A tyrosine on a strand, beside a helical surface of mixed nonpolar and charged side chains, marks this site on a DUF306 domain-containing protein from Dyadobacter. The binder is a nanobody. Every structure and outcome described here is a model's prediction, and none comes from an experiment.

The target sequence, possibly a single domain of the protein: MNRIYFELYSKSREATIYTIRFEGCLSTETDLFVDEYLEKGFSEDILAIKRWLINIENRGAQLRYFRAENNVFAGPVSFSRLRIYCIRCSHNIVVIDGGGEKKGQKTQDGAETWKAMKLMMAIDEKLIVKIQENEIRYSNDLMTLEGELFIDLKL

The starting nanobody: QVQLVESGGGVVQPGRSLRLSCAASGFDFSLFGMGWYRQAPGKQRELVASISDDGRRTNYADSVKGRFTISRDNSKNTMYLQMNSLKPEDTAVYYCARLTLLFDPVVIRPLYWGQGTQVTVSS

In silico complex, binder last:
């Protein structure tokens, strides 16, 4: 079992963005993804992801901002060589992970995008159970997650 | 590799000023918010000030508001902290930190730190 923590990435008026961190790691998965692709020379694509996240902060997690990927989502939907995977909990709450370089039209066309999508699908399954069991819940104003903000995942 | 190098610390008397600098390298400085933290002996490291990637948004700890000013020059990959009206309680090691892609004054989670620069305010 690997423990994964949901950690605040940003909180704004229209949306709260969480990321994930494996227990024992100093870095979140989003930080690792960003640094990897900046080092690989994808600065414009990281800027595109940043602008996409800022739109969510300013306007909420509108469904049109996301590409559906099985039970999870990805973005940006606009031009970018990179794709980041996420769980859209609500209009006001998003959990982001990492991602990878698009190698074709489909997520399974690239090993990194496939791996990132599969991880988020597993996290989503566990998060749904935690919410159903009231171990994780929405705050009264519906803007944040409360409770025991972690899951245990078999990898 | 991400590198953050602080400078400008020293020993000063109460009421005087210091200006700290943080030289950044190994990453695209203009993509990230930046912050100053400090750690006094026996205390936990605390946020002093933070600044957005474009410099338009700032946040300050209550204890330094009105006395300290954070700024940045993206063309020089450098962040600054102007510290005016220094008090003995400002004595600490000051650390430069790179924040995440997003600026959020409530959630600031520094991943990379500099080595720190000592500021000592004593009569």
């Amino acid at each position: 079992m690997n423990r994964i923590y949901f950690e605040l990435y940003s909180k704004s008026r229209e949306a709260t963005i969480y990321t994930i961190r494996f227990e024992g790691c100093l870095s979140t998965e989003t930080d690792l993804f960003v640094d990897e692709y900046l080092e690989k020379g994808f600065s414009e694509d990281i800027l595109a992801i940043k602008r996409w996240l800022i739109n969510i902060e300013n306007r909420g997690a509108q469904l049109r901002y996301f590409r559906a990927e099985n039970n999870v989502f990805a973005g940006p939907v606009s031009f970018s060589r990179l794709r980041i995977y996420c769980i859209r909990c609500s209009h006001n709450i998003v959990v982001i992970d990492g991602g990878g370089e698009k190698k074709g039209q489909k997520t399974q066309d690239g090993a990194e995008t496939w791996k990132a999508m599969k991880l988020m699908m597993a996290i989503d399954e566990k998060l749904i159970v935690k919410i159903q069991e009231n171990e994780i819940r929405y705050s009264n104003d519906l803007m944040t997650l409360e409770g025991e903000l972690f899951i245990d995942l078999k990898l | 590799q991400v590198q953050l190098v602080e400078s400008g610390g020293g020993v000063v008397q109460p009421g005087r000023s210091l200006r700290l600098s943080c030289a950044a390298s190994g990453f695209d400085f203009s993509l990230f918010g930046m912050g100053w933290y400090r750690q006094a002996p026996g205390k936990q490291r605390e946020l002093v000030a933070s600044i957005s990637d474009d410099g338009r948004r700032t946040n300050y700890a209550d204890s330094v508001k009105g006395r300290f000013t954070i700024s940045r020059d993206n063309s020089k990959n450098t962040m600054y902290l102007q510290m005016n009206s220094l008090k003995p309680e400002d004595t600490a090691v000051y650390y430069c930190a790179r924040l995440t892609l997003l600026f959020d004054p409530v959630v600031i989670r520094p991943l990379y730190w500099g080595q720190g620069t000592q500021v000592t305010v004593s009569s």

Numbering is sequential along each chain and follows no antibody scheme. Each candidate is made from and compared with the reference, the best design so far.

What does L101->W do in the binder's CDR3? The candidate comes out far behind in the prediction and is dropped. The leucine nestles against the target's V34, I46 and K50, whereas the tryptophan version cannot be placed reliably. The large indole ring may not fit there.

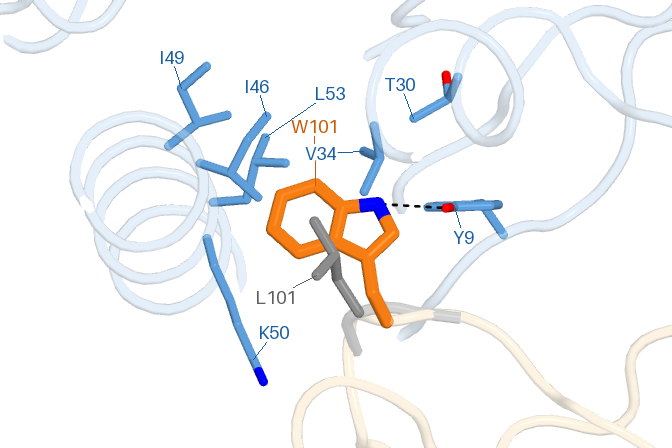
L101->W near target Y9, V34, I46 and K50, with the old side chain gray, the new one orange and target residues blue. Dashes in these pictures mark polar contacts in a single prediction; the discussion ignores those that don't recur across predictions.

How does R98->H, also in CDR3, fare? It is predicted to impair binding, so arginine stays. R98 forms a salt bridge with target D35, and with histidine the binding geometry is uncertain. Shorter and mostly neutral, histidine is probably a poor partner for that carboxylate.

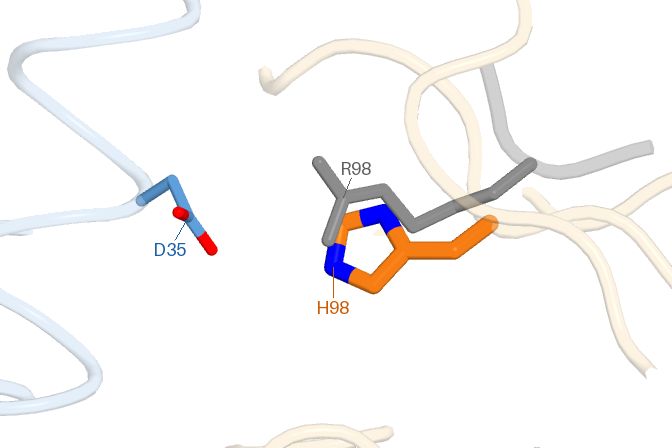
R98->H beside target D35.

What follows from R109->L, further along CDR3? The prediction is about level, and the reference stands. Leucine gives up the salt bridge to target E7 and finds no lasting contact, though binder I108 now touches E7. Binder D104 also loses its hydrogen bond to the target's K11 backbone and lies near the like-charged target E57. The E7 bridge appears dispensable.

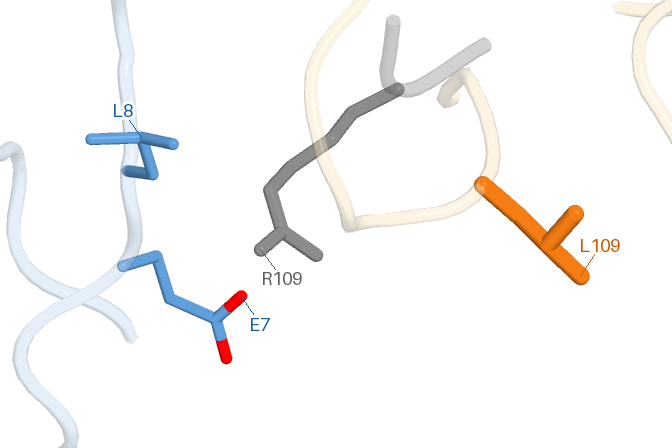
R109->L with target E7 and L8.

Does T100->S in CDR3 change the picture? This candidate comes out ahead in the prediction and becomes the reference. Both side chains rest against target Y9, so the contacts do not explain the gain. Serine keeps the hydroxyl and sheds a methyl group, which may let the loop settle more easily.

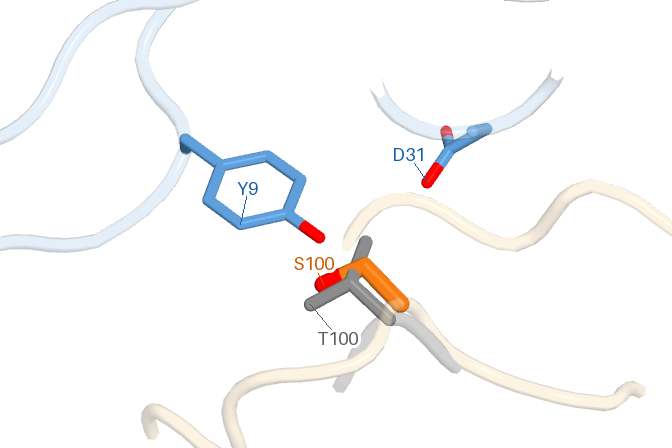
T100->S with target Y9 and D31.

What about S52->D + D53->W + D104->S, spanning CDR2 and CDR3? Together they are predicted to improve binding, and all three carry forward. Position 52 has no steady contact before or after. W53 trades a salt bridge with target K50 for packing against it, plausibly along the lysine's hydrocarbon stem. S104 keeps the contact with target S10 and the hydrogen bond to target K11's backbone, without the negative charge. Binder L101 also gains a backbone hydrogen bond to target K50. No single edit can be credited.

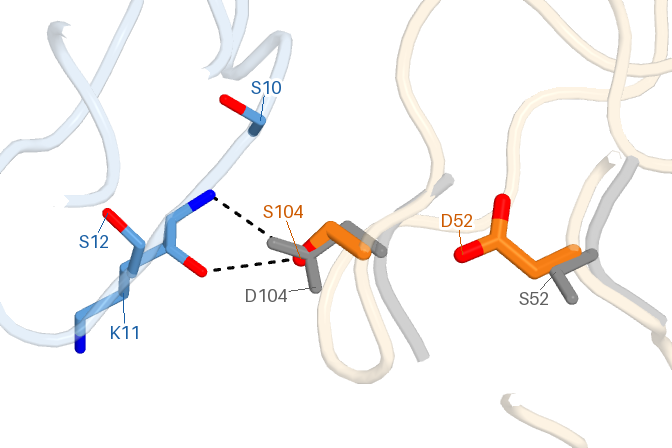
D104->S + S52->D, shown with target S10, K11 and S12.

How does L102->M in CDR3 compare? Predicted binding is essentially unchanged, and leucine is retained. Methionine keeps target Y9 and L53, leaves S10 and reaches I54 and E57. Elsewhere, binder L101 loses a backbone hydrogen bond to target Y9, while binder S104 and V107 part from target S10 and Y9, respectively. The gains and losses may cancel.

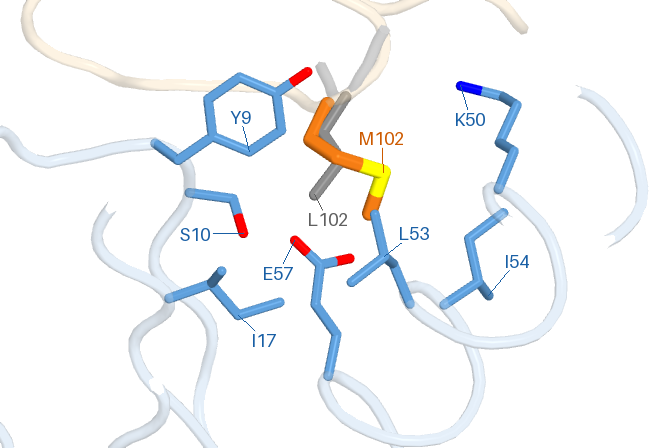
L102->M among target Y9, S10, L53, I54 and E57.

Where does L101->D leave the design? It is expected to be a much weaker binder and is discarded. Leucine lies against target V34, I46 and K50, with backbone hydrogen bonds to Y9 and K50, while aspartate yields no dependable arrangement. Burying a carboxylate among nonpolar groups probably costs too much, even with a lysine nearby.

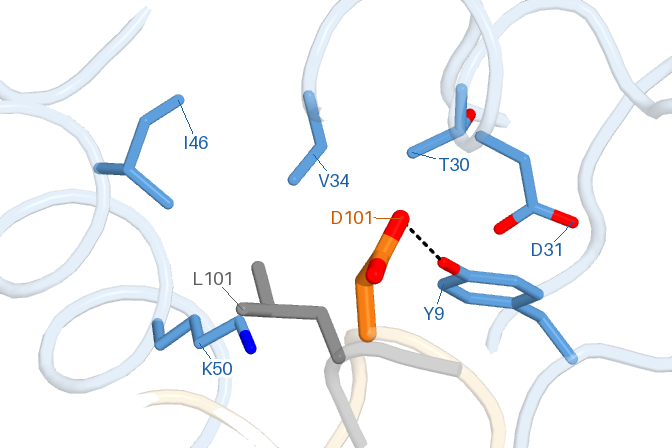
L101->D with target Y9, V34, I46 and K50.

What happens with L111->T, late in CDR3? The edit is predicted to improve binding and joins the reference. Leucine leans on target D31, which threonine only grazes. Meanwhile, binder W53 gains contact with target L47, and binder R109 with target Y9. A smaller polar residue may suit this acidic spot and let other side chains settle.

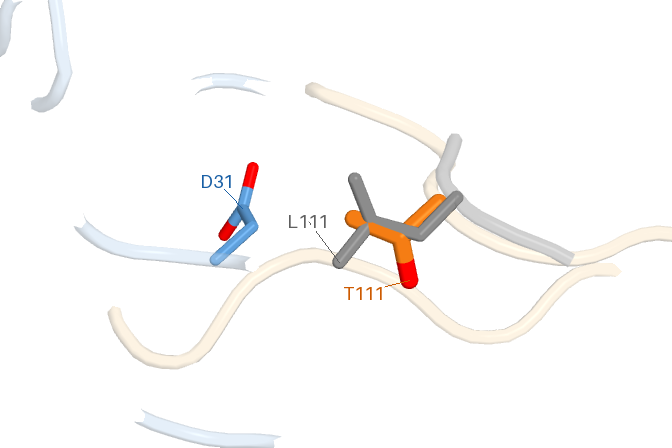
L111->T next to target D31.

How does the site respond to L102->Q? The candidate falls behind in the prediction, so leucine remains. Glutamine keeps target Y9, meets E57 and hydrogen-bonds to K50 and E57, but loses S10 and L53. Binder R109 also shifts from target Y9 to T28. The new hydrogen bonds apparently do not repay the lost nonpolar contact and the cost of stripping water from an amide.

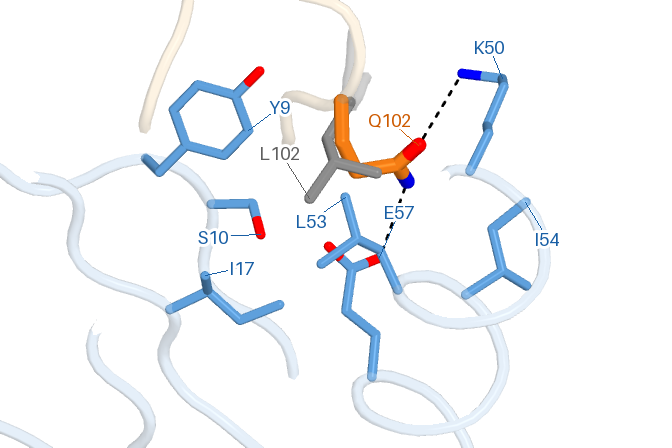
L102->Q with target Y9, K50, L53 and E57.

What is the effect of S100->G? A weaker binder is expected, and serine is kept. Glycine scarcely reaches target Y9, and contacts shift elsewhere. Binder L31 and W53 leave target L47 for L38 and I54, respectively, binder V107 loses target L8, and binder L102 gains target E57. A small side chain may brace the loop where glycine leaves it too loose.

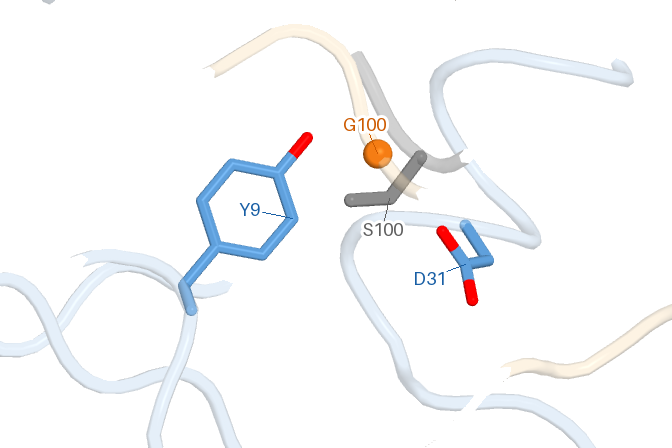
S100->G near target Y9 and D31.

What comes of L31->F + L101->K + T111->R, across CDR1 and CDR3? The combination is predicted to impair binding severely, and none of it is kept. In the reference, L31 touches target L47, L101 sits against target V34, I46 and K50, and T111 brushes target D31. The candidate has no trustworthy placement. Charge at 101 is a reasonable suspect, given the aspartate result, but the three effects cannot be separated.

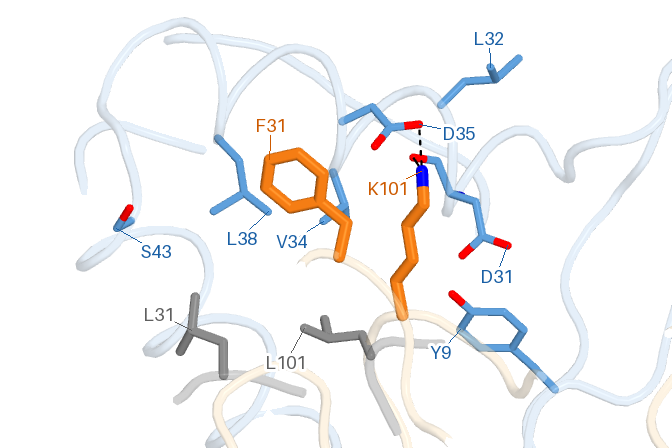
L101->K + L31->F, shown with target Y9, D31, V34 and L38.

How does V107->F in CDR3 turn out? It comes out behind in the prediction, leaving valine in place. Valine spans target L8, Y9 and S10, whereas phenylalanine touches only the first two. A compact branched side chain may fit this strand better than a ring.

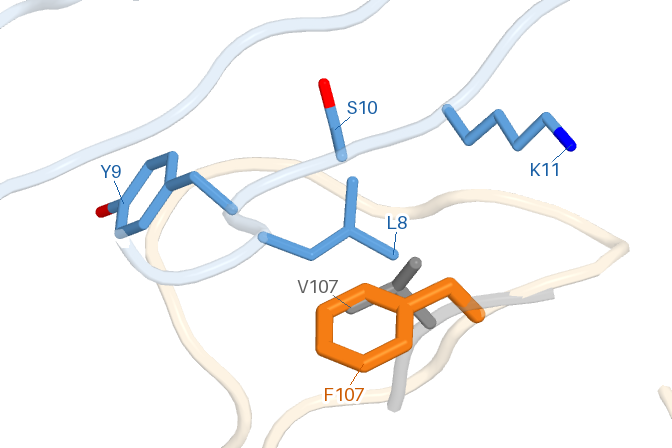
V107->F along target L8, Y9, S10 and K11.

And L31->W in CDR1? This candidate is expected to be a weaker binder and is set aside. Tryptophan keeps the contact with target L47 and the backbone hydrogen bond to K50, and adds S43. However, binder W53 loses target L47, binder V107 loses target S10, and binder R109 loses target Y9. The added bulk may displace other parts of the interface.

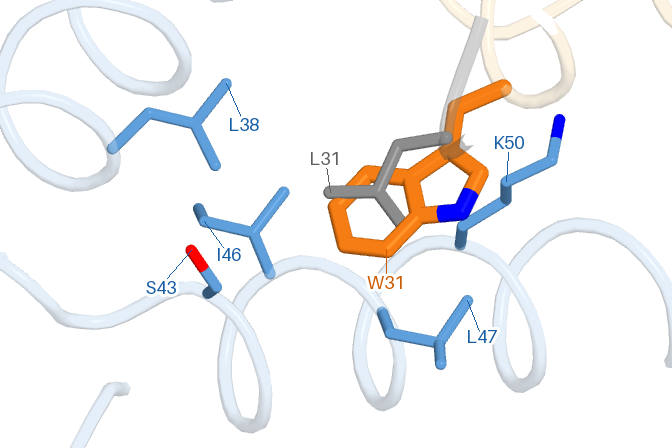
L31->W with target S43, L47 and K50.

What does L101->F bring? It comes out roughly even in the prediction, so the reference keeps leucine. Phenylalanine preserves leucine's contacts, adding packing with target Y9 and L53 and a backbone hydrogen bond to D31. Binder W53 gains target I54, but binder R109 and Y112 stop resting on target Y9 and D35, respectively. There seems to be room for a phenyl ring, though filling it brings no net benefit.

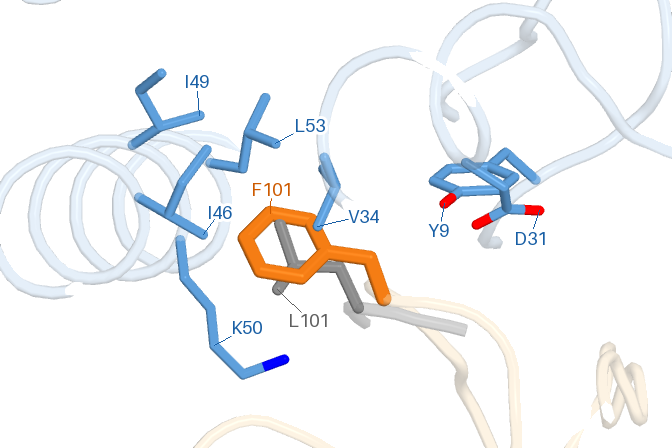
L101->F among target Y9, D31, V34, I46, K50 and L53.

How does Y112->K, at the end of CDR3, compare? It is expected to give a stronger binder and is adopted. Tyrosine touches and hydrogen-bonds to target D35, whereas lysine forms a salt bridge with it, as binder R98 does. Binder T111 now sits against target D31, and binder R109 moves from target Y9 to T28. The extra positive charge plausibly complements this acidic helix face.

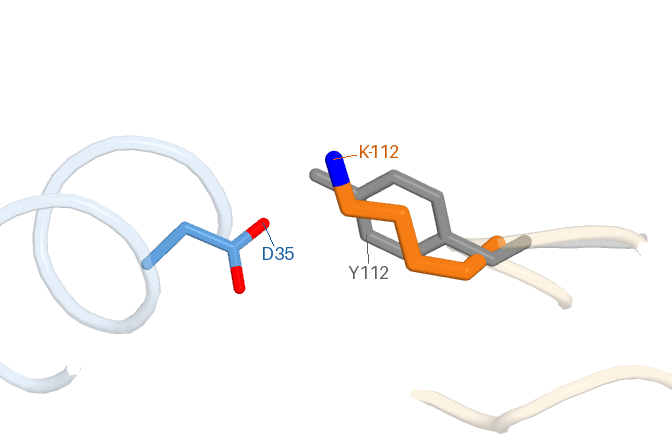
Y112->K beside target D35.

The best design overall carries S52->D + D53->W + T100->S + D104->S + L111->T + Y112->K. It comes out far ahead of the start in the prediction, with a confidently modelled interface.

Its sequence: QVQLVESGGGVVQPGRSLRLSCAASGFDFSLFGMGWYRQAPGKQRELVASIDWDGRRTNYADSVKGRFTISRDNSKNTMYLQMNSLKPEDTAVYYCARLSLLFSPVVIRPTKWGQGTQVTVSS

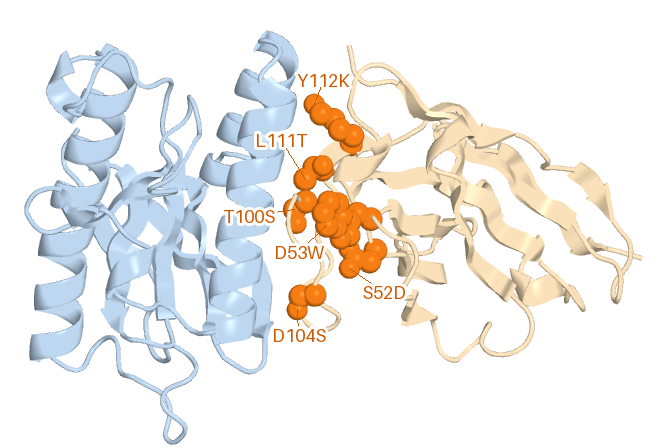
The whole final complex, with the target pale blue, the binder pale orange and side chains that differ from the start as orange spheres.

Against this target, the predictions favor an interface carried mainly by CDR3 and centered on nonpolar side chains. Binder position 101 suits leucine or phenylalanine against target V34, I46 and K50, and position 102 suits leucine or methionine against target Y9 and L53. Along the target's Y9 strand, they favor a small serine at binder position 100 and a compact valine at 107. Target D35 is best met by positive charges at binder positions 98 and 112, with a small polar residue at 111 beside target D31, while the salt bridge to target E7 seems optional. Binder L31, F32 and W53 cover the helical surface, although W53 is supported only together with D52 and S104.

The predictions argue against tryptophan or charge at binder position 101, glutamine at 102, glycine at 100, histidine at 98, and bulky rings at 31 or 107. They do not reliably reward added contacts, especially when existing ones are lost in exchange.